Scientist: The target is bacterial Immunity protein 22: MASNKQCFLVNIWIGIADENFGNYIDQDRYGDECAFCQDIGQRYDVDTFSVYVAENLVDLDDLIVEIPFSESYEDVLIGKCNEIGLTKANAYISILNEKLEIADKTKDFSGLRFIGTFYYYLPDEWSKNGVI

The starting binder is a nanobody, numbered sequentially along its chain: QVQLQESGGGLVQAGGSLRLSCAASERTSNILAMGWYRQAPGKEREFVATIARAGAKLYADSVKGRFTISRDNAKNTVYLQMNSLKPEDTAVYYCAALVRYGRKKTYYWGQGTQVTVSS

Modelled complex:
């Protein structure tokens, strides 16, 4: 119970969404049959789930800046993307606050790759970060 | 510069409800996230809830299940529906926004709105 050192988990996929991506993540329509949900071993909490698909490929920096709380982990995330040769993308998925038991982390997630699980913290110093 | 204007605070009895609003002057496409923090007398400012542009929501454990955050992108406004209010929810509630300018992200705060929950 270290409230002053609280950090949280975020799970991140990045890549180039294929044409089936919308159906792939559609938990509302497919329920337990949702393919993304099957690939991550559980249904996702709509409150902590974030997804974005741009019309065109963008530089990685431009995409990552929009991921929730990315100021906490963007440098490490960019580094991991570079290590696997991922420098441009149009889509991300993020899931906050879940320890996922993904059976195959190296598979294709409808055009996205699972990059990893990262730590983020709440910006309890937003006054200091208000000029970033 | 983004300006944030909170409204909806006030006095309510325990068990009651309040709805806070926060309107932002910046266009919706530049705002990456909006949220709420609160500060009770003698305590540090603490996180309450946030909603990202892409839809992800996050709640503090102390309010999960009782508070609901939502956003109207067309009005550049975030709402906090606070139900089942408790005296310990008494605080000044601050709206916060994360705004992108190119590759730079800047955080803005509102001036706060008082919420008082009487027993």
């Amino acid at each position: 119970m270290a409230s002053n050192k609280q950090c949280f988990l975020v799970n991140i996929w990045i890549g180039i969404a294929d044409e089936n991506f919308g159906n792939y993540i559609d938990q509302d329509r497919y329920g337990d049959e949702c393919a993304f949900c099957q690939d991550i071993g559980q249904r996702y909490d709509v409150d902590t789930f974030s997804v974005y698909v741009a019309e065109n490929l963008v530089d990685l920096d431009d995409l990552i800046v929009e991921i929730p709380f990315s100021e906490s982990y963007e440098d490490v995330l960019i580094g991991k993307c570079n290590e696997i040769g991922l420098t441009k993308a149009n889509a991300y998925i993020s899931i906050l606050n879940e320890k996922l038991e993904i059976a195959d982390k190296t598979k294709d997630f409808s055009g996205l790759r699972f990059i990893g699980t990262f730590y983020y913290y709440l910006p309890d110093e937003w006054s200091k970060n208000g000029v970033i | 510069q983004v300006q944030l204007q909170e409204s909806g605070g006030g006095l309510v009895q325990a068990g009651g409800s309040l709805r806070l609003s926060c309107a932002a002057s910046e266009r919706t496409s530049n705002i990456l996230a909006m949220g709420w923090y609160r500060q009770a007398p003698g305590k540090e400012r603490e996180f309450v809830a946030t909603i990202a542009r892409a839809g992800a929501k996050l709640y503090a454990d102390s309010v999960k299940g009782r508070f609901t955050i939502s956003r109207d992108n067309a009005k550049n406004t975030v709402y906090l529906q606070m139900n089942s209010l408790k005296p310990e929810d008494t605080a000044v509630y601050y709206c916060a926004a994360l705004v992108r300018y190119g590759r730079k992200k800047t955080y803005y705060w509102g001036q706060g709105t008082q919420v008082t929950v009487s027993s």

What does the site look like?

Colleague: It mixes acidic residues, such as Asp47, Glu66 and Glu71, with nonpolar ones, such as Pro68, Phe69 and Trp126. The nanobody covers it with CDR2, CDR3 and some framework. All structures and binding outcomes here are computed rather than measured.

Scientist: In CDR3, Arg100 rests against target Val65 and forms a salt bridge with Glu66. What happens to binding with R100K?

Colleague: Predicted binding is roughly unchanged. Lysine keeps both contacts, so either positive side chain seems to serve. The working design, our best so far, keeps arginine.

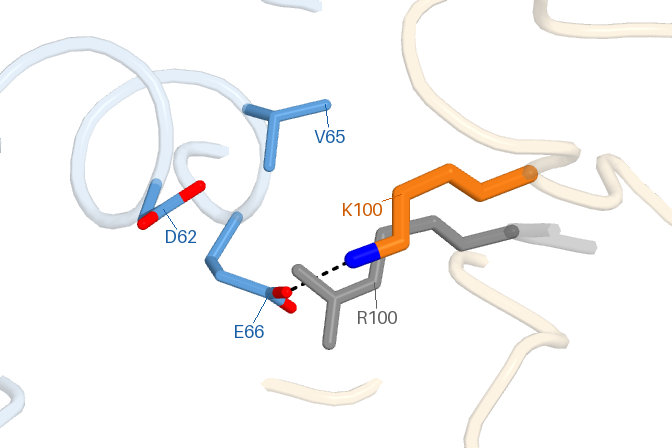
R100K is shown with the old side chain gray, the new one orange, and target Asp62, Val65 and Glu66 blue. Each close-up shows one of several predicted models, with close polar atoms joined by dashes; the description keeps to bonds found in a majority of the models.

Scientist: Lys57 in CDR2 lies against target Asp47, and their backbones share a hydrogen bond. Which way does affinity move with K57E?

Colleague: Downward, in the prediction, so lysine stays. No reliable binding pose emerges, though repulsion between glutamate and Asp47 is a plausible cause.

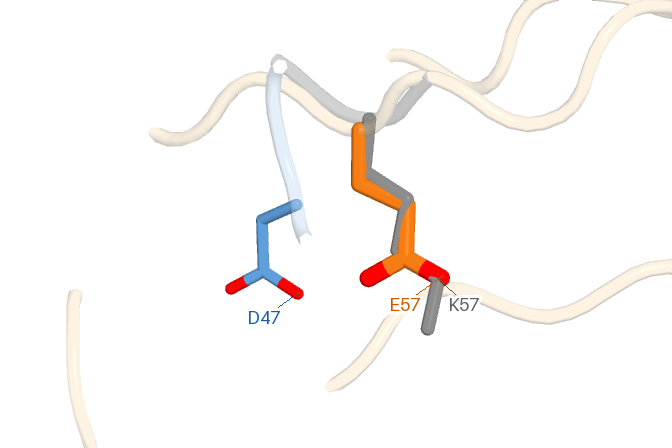
K57E is shown beside target Asp47.

Scientist: Thr106 in CDR3 has no consistent contact with the target. Does T106N impair binding?

Colleague: No, modelled binding is left intact. Asparagine grazes target Ile132, and binder Trp109 gains contact with target Lys128. These additions apparently matter little, and threonine remains.

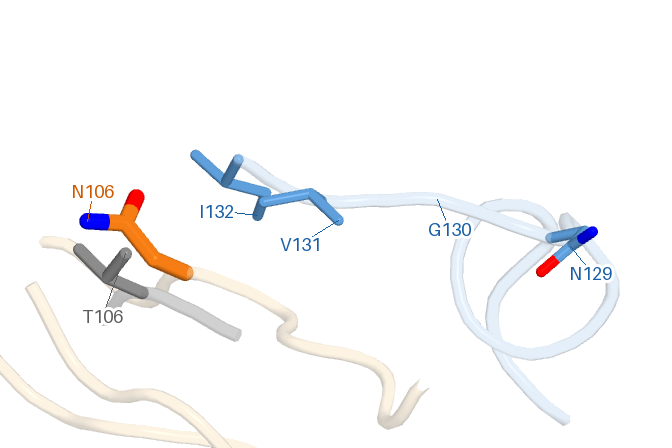
T106N is shown with target Asn129, Gly130, Val131 and Ile132.

Scientist: Back to binder Lys57, against target Asp47. Is K57N beneficial, detrimental or neutral?

Colleague: It is predicted to be detrimental, again without a dependable pose. Since a neutral replacement also loses, lysine's positive charge probably helps beside Asp47. We keep it.

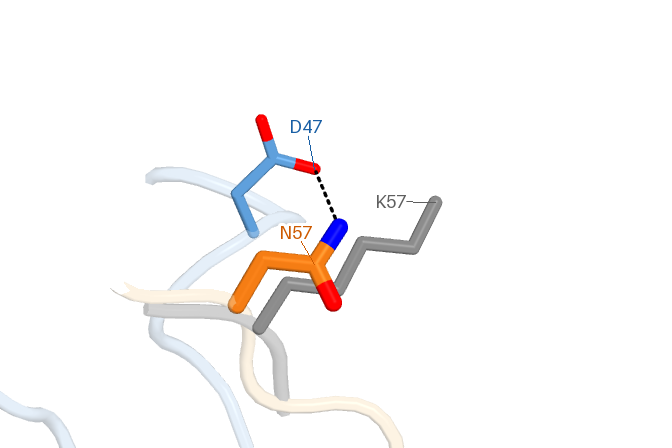
K57N is shown next to target Asp47.

Scientist: Ala96 in CDR3 touches target Trp126. Should A96V be avoided?

Colleague: Not necessarily; it is computed to be neutral. Valine has no stable target contact, and binder Tyr37 trades its contact with Trp126 for a hydrogen bond to target Pro123's backbone. Binder Lys64 gains a salt bridge with target Asp45. Gains may offset losses, and alanine stays.

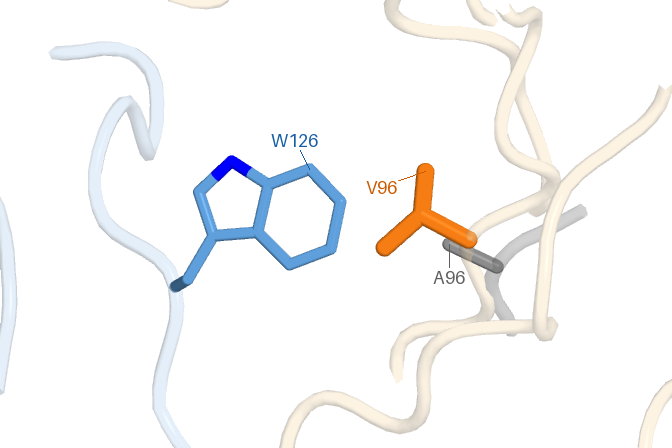
A96V is shown with target Trp126.

Scientist: Arg53 in CDR2 makes a salt bridge with target Glu66. What happens if we go with R53Q?

Colleague: Predicted binding gets weaker, so arginine remains. The pose is too uncertain to read, but glutamine has no charge, making the lost salt bridge a likely cause.

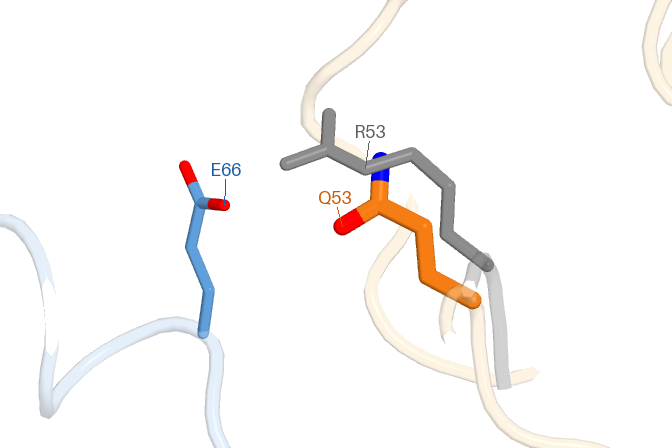
R53Q is shown beside target Glu66.

Scientist: Next door, binder Ala54 only brushes target Ser50, Val51 and Tyr92. Where does affinity move with A54H?

Colleague: Sharply upward, by prediction, and this edit enters the working design. His54 nestles against target Tyr52, Glu66 and Tyr92, hydrogen-bonds to Glu66, and uses its backbone to bond to Ser50. Binder Leu58 loses contact with target Tyr120. The ring probably fills space that alanine leaves empty while giving the acid a polar partner.

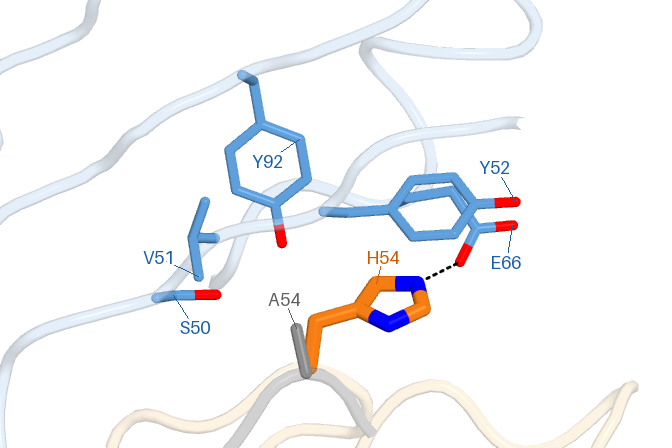
A54H is shown among target Ser50, Val51, Tyr52, Glu66 and Tyr92.

Scientist: In this design, Tyr107 of CDR3 hydrogen-bonds to target Glu71 and leans on Pro123. Does Y107E impair binding?

Colleague: Yes, modelled binding suffers, so tyrosine stays. Glutamate touches target Trp126, and binder Leu58 regains target Tyr120, but the Glu71 bond is gone. A negative charge probably sits poorly on this acidic surface.

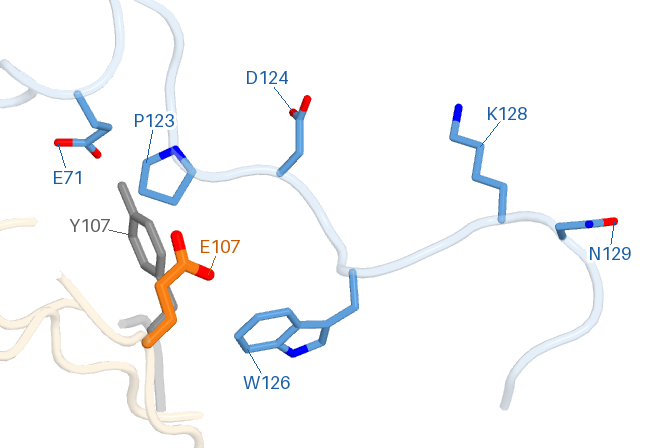
Y107E is shown with target residues including Glu71, Pro123, Asp124 and Trp126.

Scientist: Ala52 in CDR2 sits against target Pro68. Which label fits A52S: beneficial, detrimental or neutral?

Colleague: Detrimental, as computed, and alanine is retained. Serine only skims target Ser50 and Pro68, and binder His54 loses its backbone bond to Ser50. In this setting, the hydroxyl may disturb a close fit.

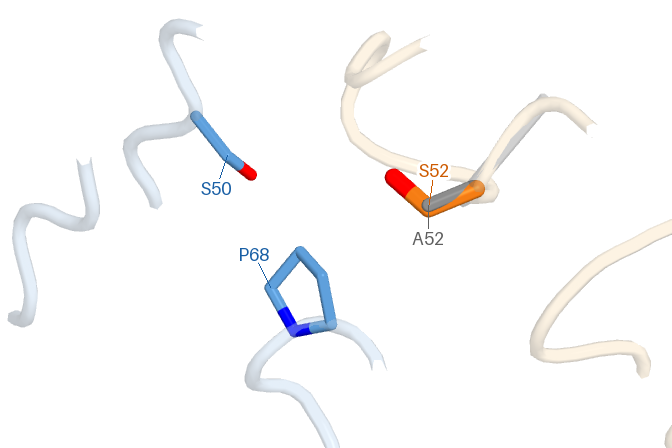
A52S is shown with target Ser50 and Pro68.

Scientist: Leu58 in CDR2 contacts target Phe69. Should L58F be avoided?

Colleague: Yes, predicted binding drops, so leucine stays. Phenylalanine instead reaches target Phe8, Asn97 and Leu122, while binder His54 loses its backbone bond to target Ser50. The larger ring may nudge the loop out of place despite finding new partners.

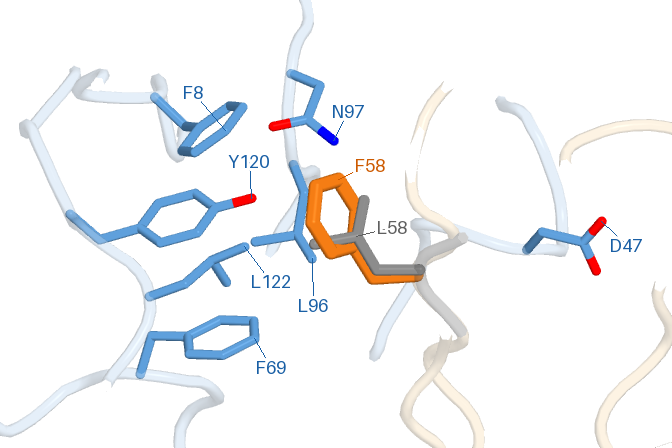
L58F is shown with target residues including Phe8, Phe69, Asn97 and Leu122.

Scientist: Ala56, also in CDR2, touches target Pro68. What does A56E do to binding?

Colleague: It becomes far weaker in the prediction, and the edit is dropped. Glutamate meets target Thr48, Ser50 and Leu96 and hydrogen-bonds to Ser50, but the pose shifts. Binder Leu58 picks up target Phe8, while binder His54 loses its bonds to target Ser50 and Glu66, along with its packing against Glu66. A long, charged side chain seems to fit only by displacing the binder.

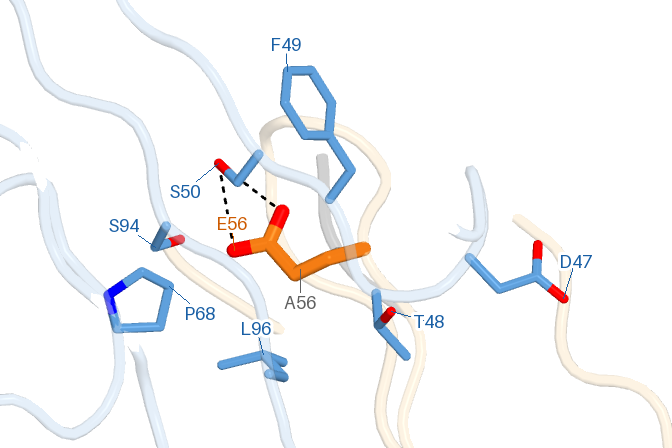
A56E is shown with target residues including Thr48, Ser50, Pro68 and Leu96.

Scientist: Leu32 in CDR1 makes only glancing contact with target Val65 and Glu66. Which direction does affinity take with L32N?

Colleague: Upward, as modelled, so Asn32 joins His54 in the working design. It hydrogen-bonds to Val65's backbone, which leucine's side chain cannot do. Binder Arg100 exchanges salt bridges with target Asp62 and Glu66 for one with Glu74 and a hydrogen bond to Ser70. Binder Ala56 gains target Leu96, and binder Arg103 stops packing against target Asp61. Both the new bond and the rearrangement may contribute.

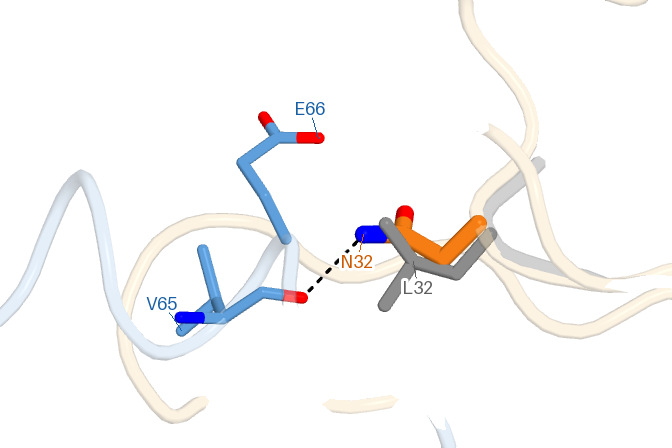
L32N is shown beside target Val65 and Glu66.

Scientist: With Asn32 in place, binder Ala52 still rests on target Pro68. Does A52S impair binding at this step?

Colleague: No, expected binding is about the same, though alanine stays. Serine now keeps the Pro68 contact, which may explain the milder result. Binder His54 still loses its backbone bond to target Ser50, so that loss alone cannot explain the earlier drop. Binder Ala56 also loses contact with target Thr48 and its backbone bond with Phe49.

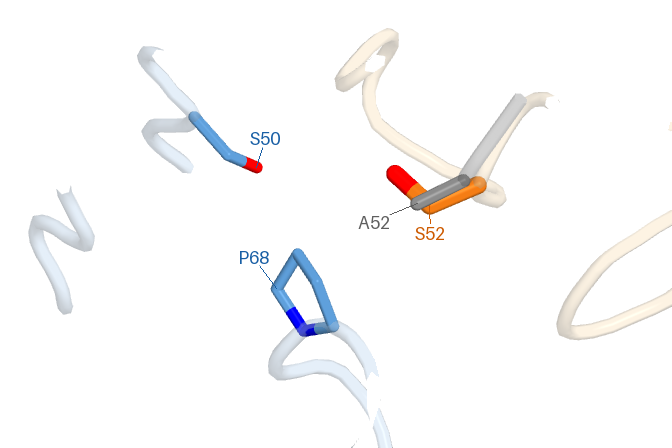
A52S is shown near target Ser50 and Pro68.

Scientist: Binder Arg100 now touches target Val65, bonds to Ser70 and pairs with Glu74. Would you call R100N beneficial, detrimental or neutral?

Colleague: Detrimental, by prediction, so arginine is kept. Asn100 bonds to Val65's backbone while binder Asn32 loses that bond. Binder Lys105 takes over Glu74, and binder Ala56 loses its bond with target Phe49 and its contact with Pro68. Given the earlier tolerance of lysine, length and positive charge probably matter here.

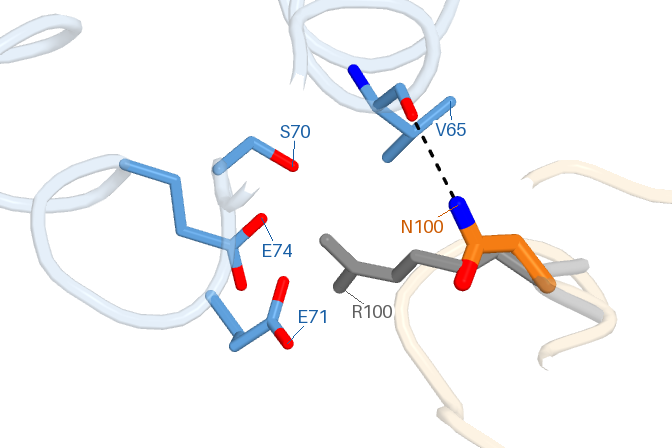
R100N is shown with target Val65, Ser70, Glu71 and Glu74.

Scientist: Binder Thr106 still lacks a regular partner on the target. Should T106N be avoided in this design?

Colleague: Not necessarily; the prediction is neutral. Asparagine makes no lasting contact either, which probably explains it. Threonine stays.

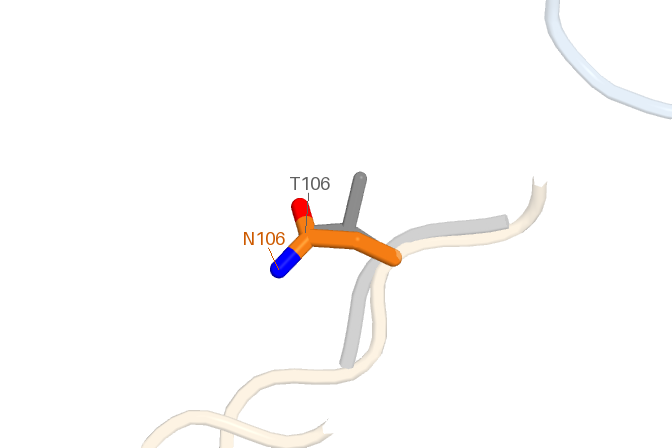
T106N is shown with no target residue near enough to draw.

Scientist: Which design comes out best overall?

Colleague: The one carrying A54H and L32N. It is predicted to bind far better than the start, with a confidently modelled interface: QVQLQESGGGLVQAGGSLRLSCAASERTSNINAMGWYRQAPGKEREFVATIARHGAKLYADSVKGRFTISRDNAKNTVYLQMNSLKPEDTAVYYCAALVRYGRKKTYYWGQGTQVTVSS

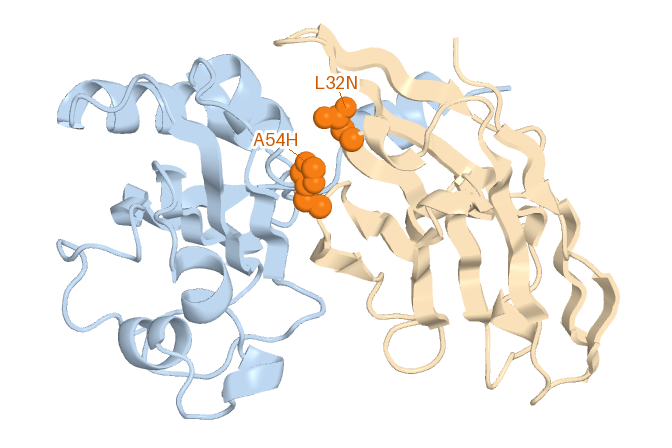
The final complex shows the target in pale blue and the binder in pale orange, with the changed side chains, Asn32 and His54, as orange spheres.

Scientist: So what does this target want from a binder?

Colleague: The predictions favor a closely fitted CDR2, with His54 against target Tyr52, Glu66 and Tyr92, and the backbones of binder Ala56 and Lys57 bonded to target Phe49 and Asp47. In CDR1, they favor a polar Asn32 that bonds to target Val65's backbone.

They also favor long, positive side chains at binder positions 53, 57 and 100, facing target Glu66, Asp47 and Glu74. Nonpolar packing completes the interface, with binder Leu58 on target Phe69 and Leu122, and binder Tyr37, Leu98, Tyr107 and Trp109 around target Trp126.

They argue against glutamate at binder positions 56, 57 or 107, removing those positive charges, or enlarging Leu58 to phenylalanine. Alanine is the safer choice at 52, where tolerance of serine depends on the surrounding design, while valine at 96 and asparagine at 106 make little predicted difference.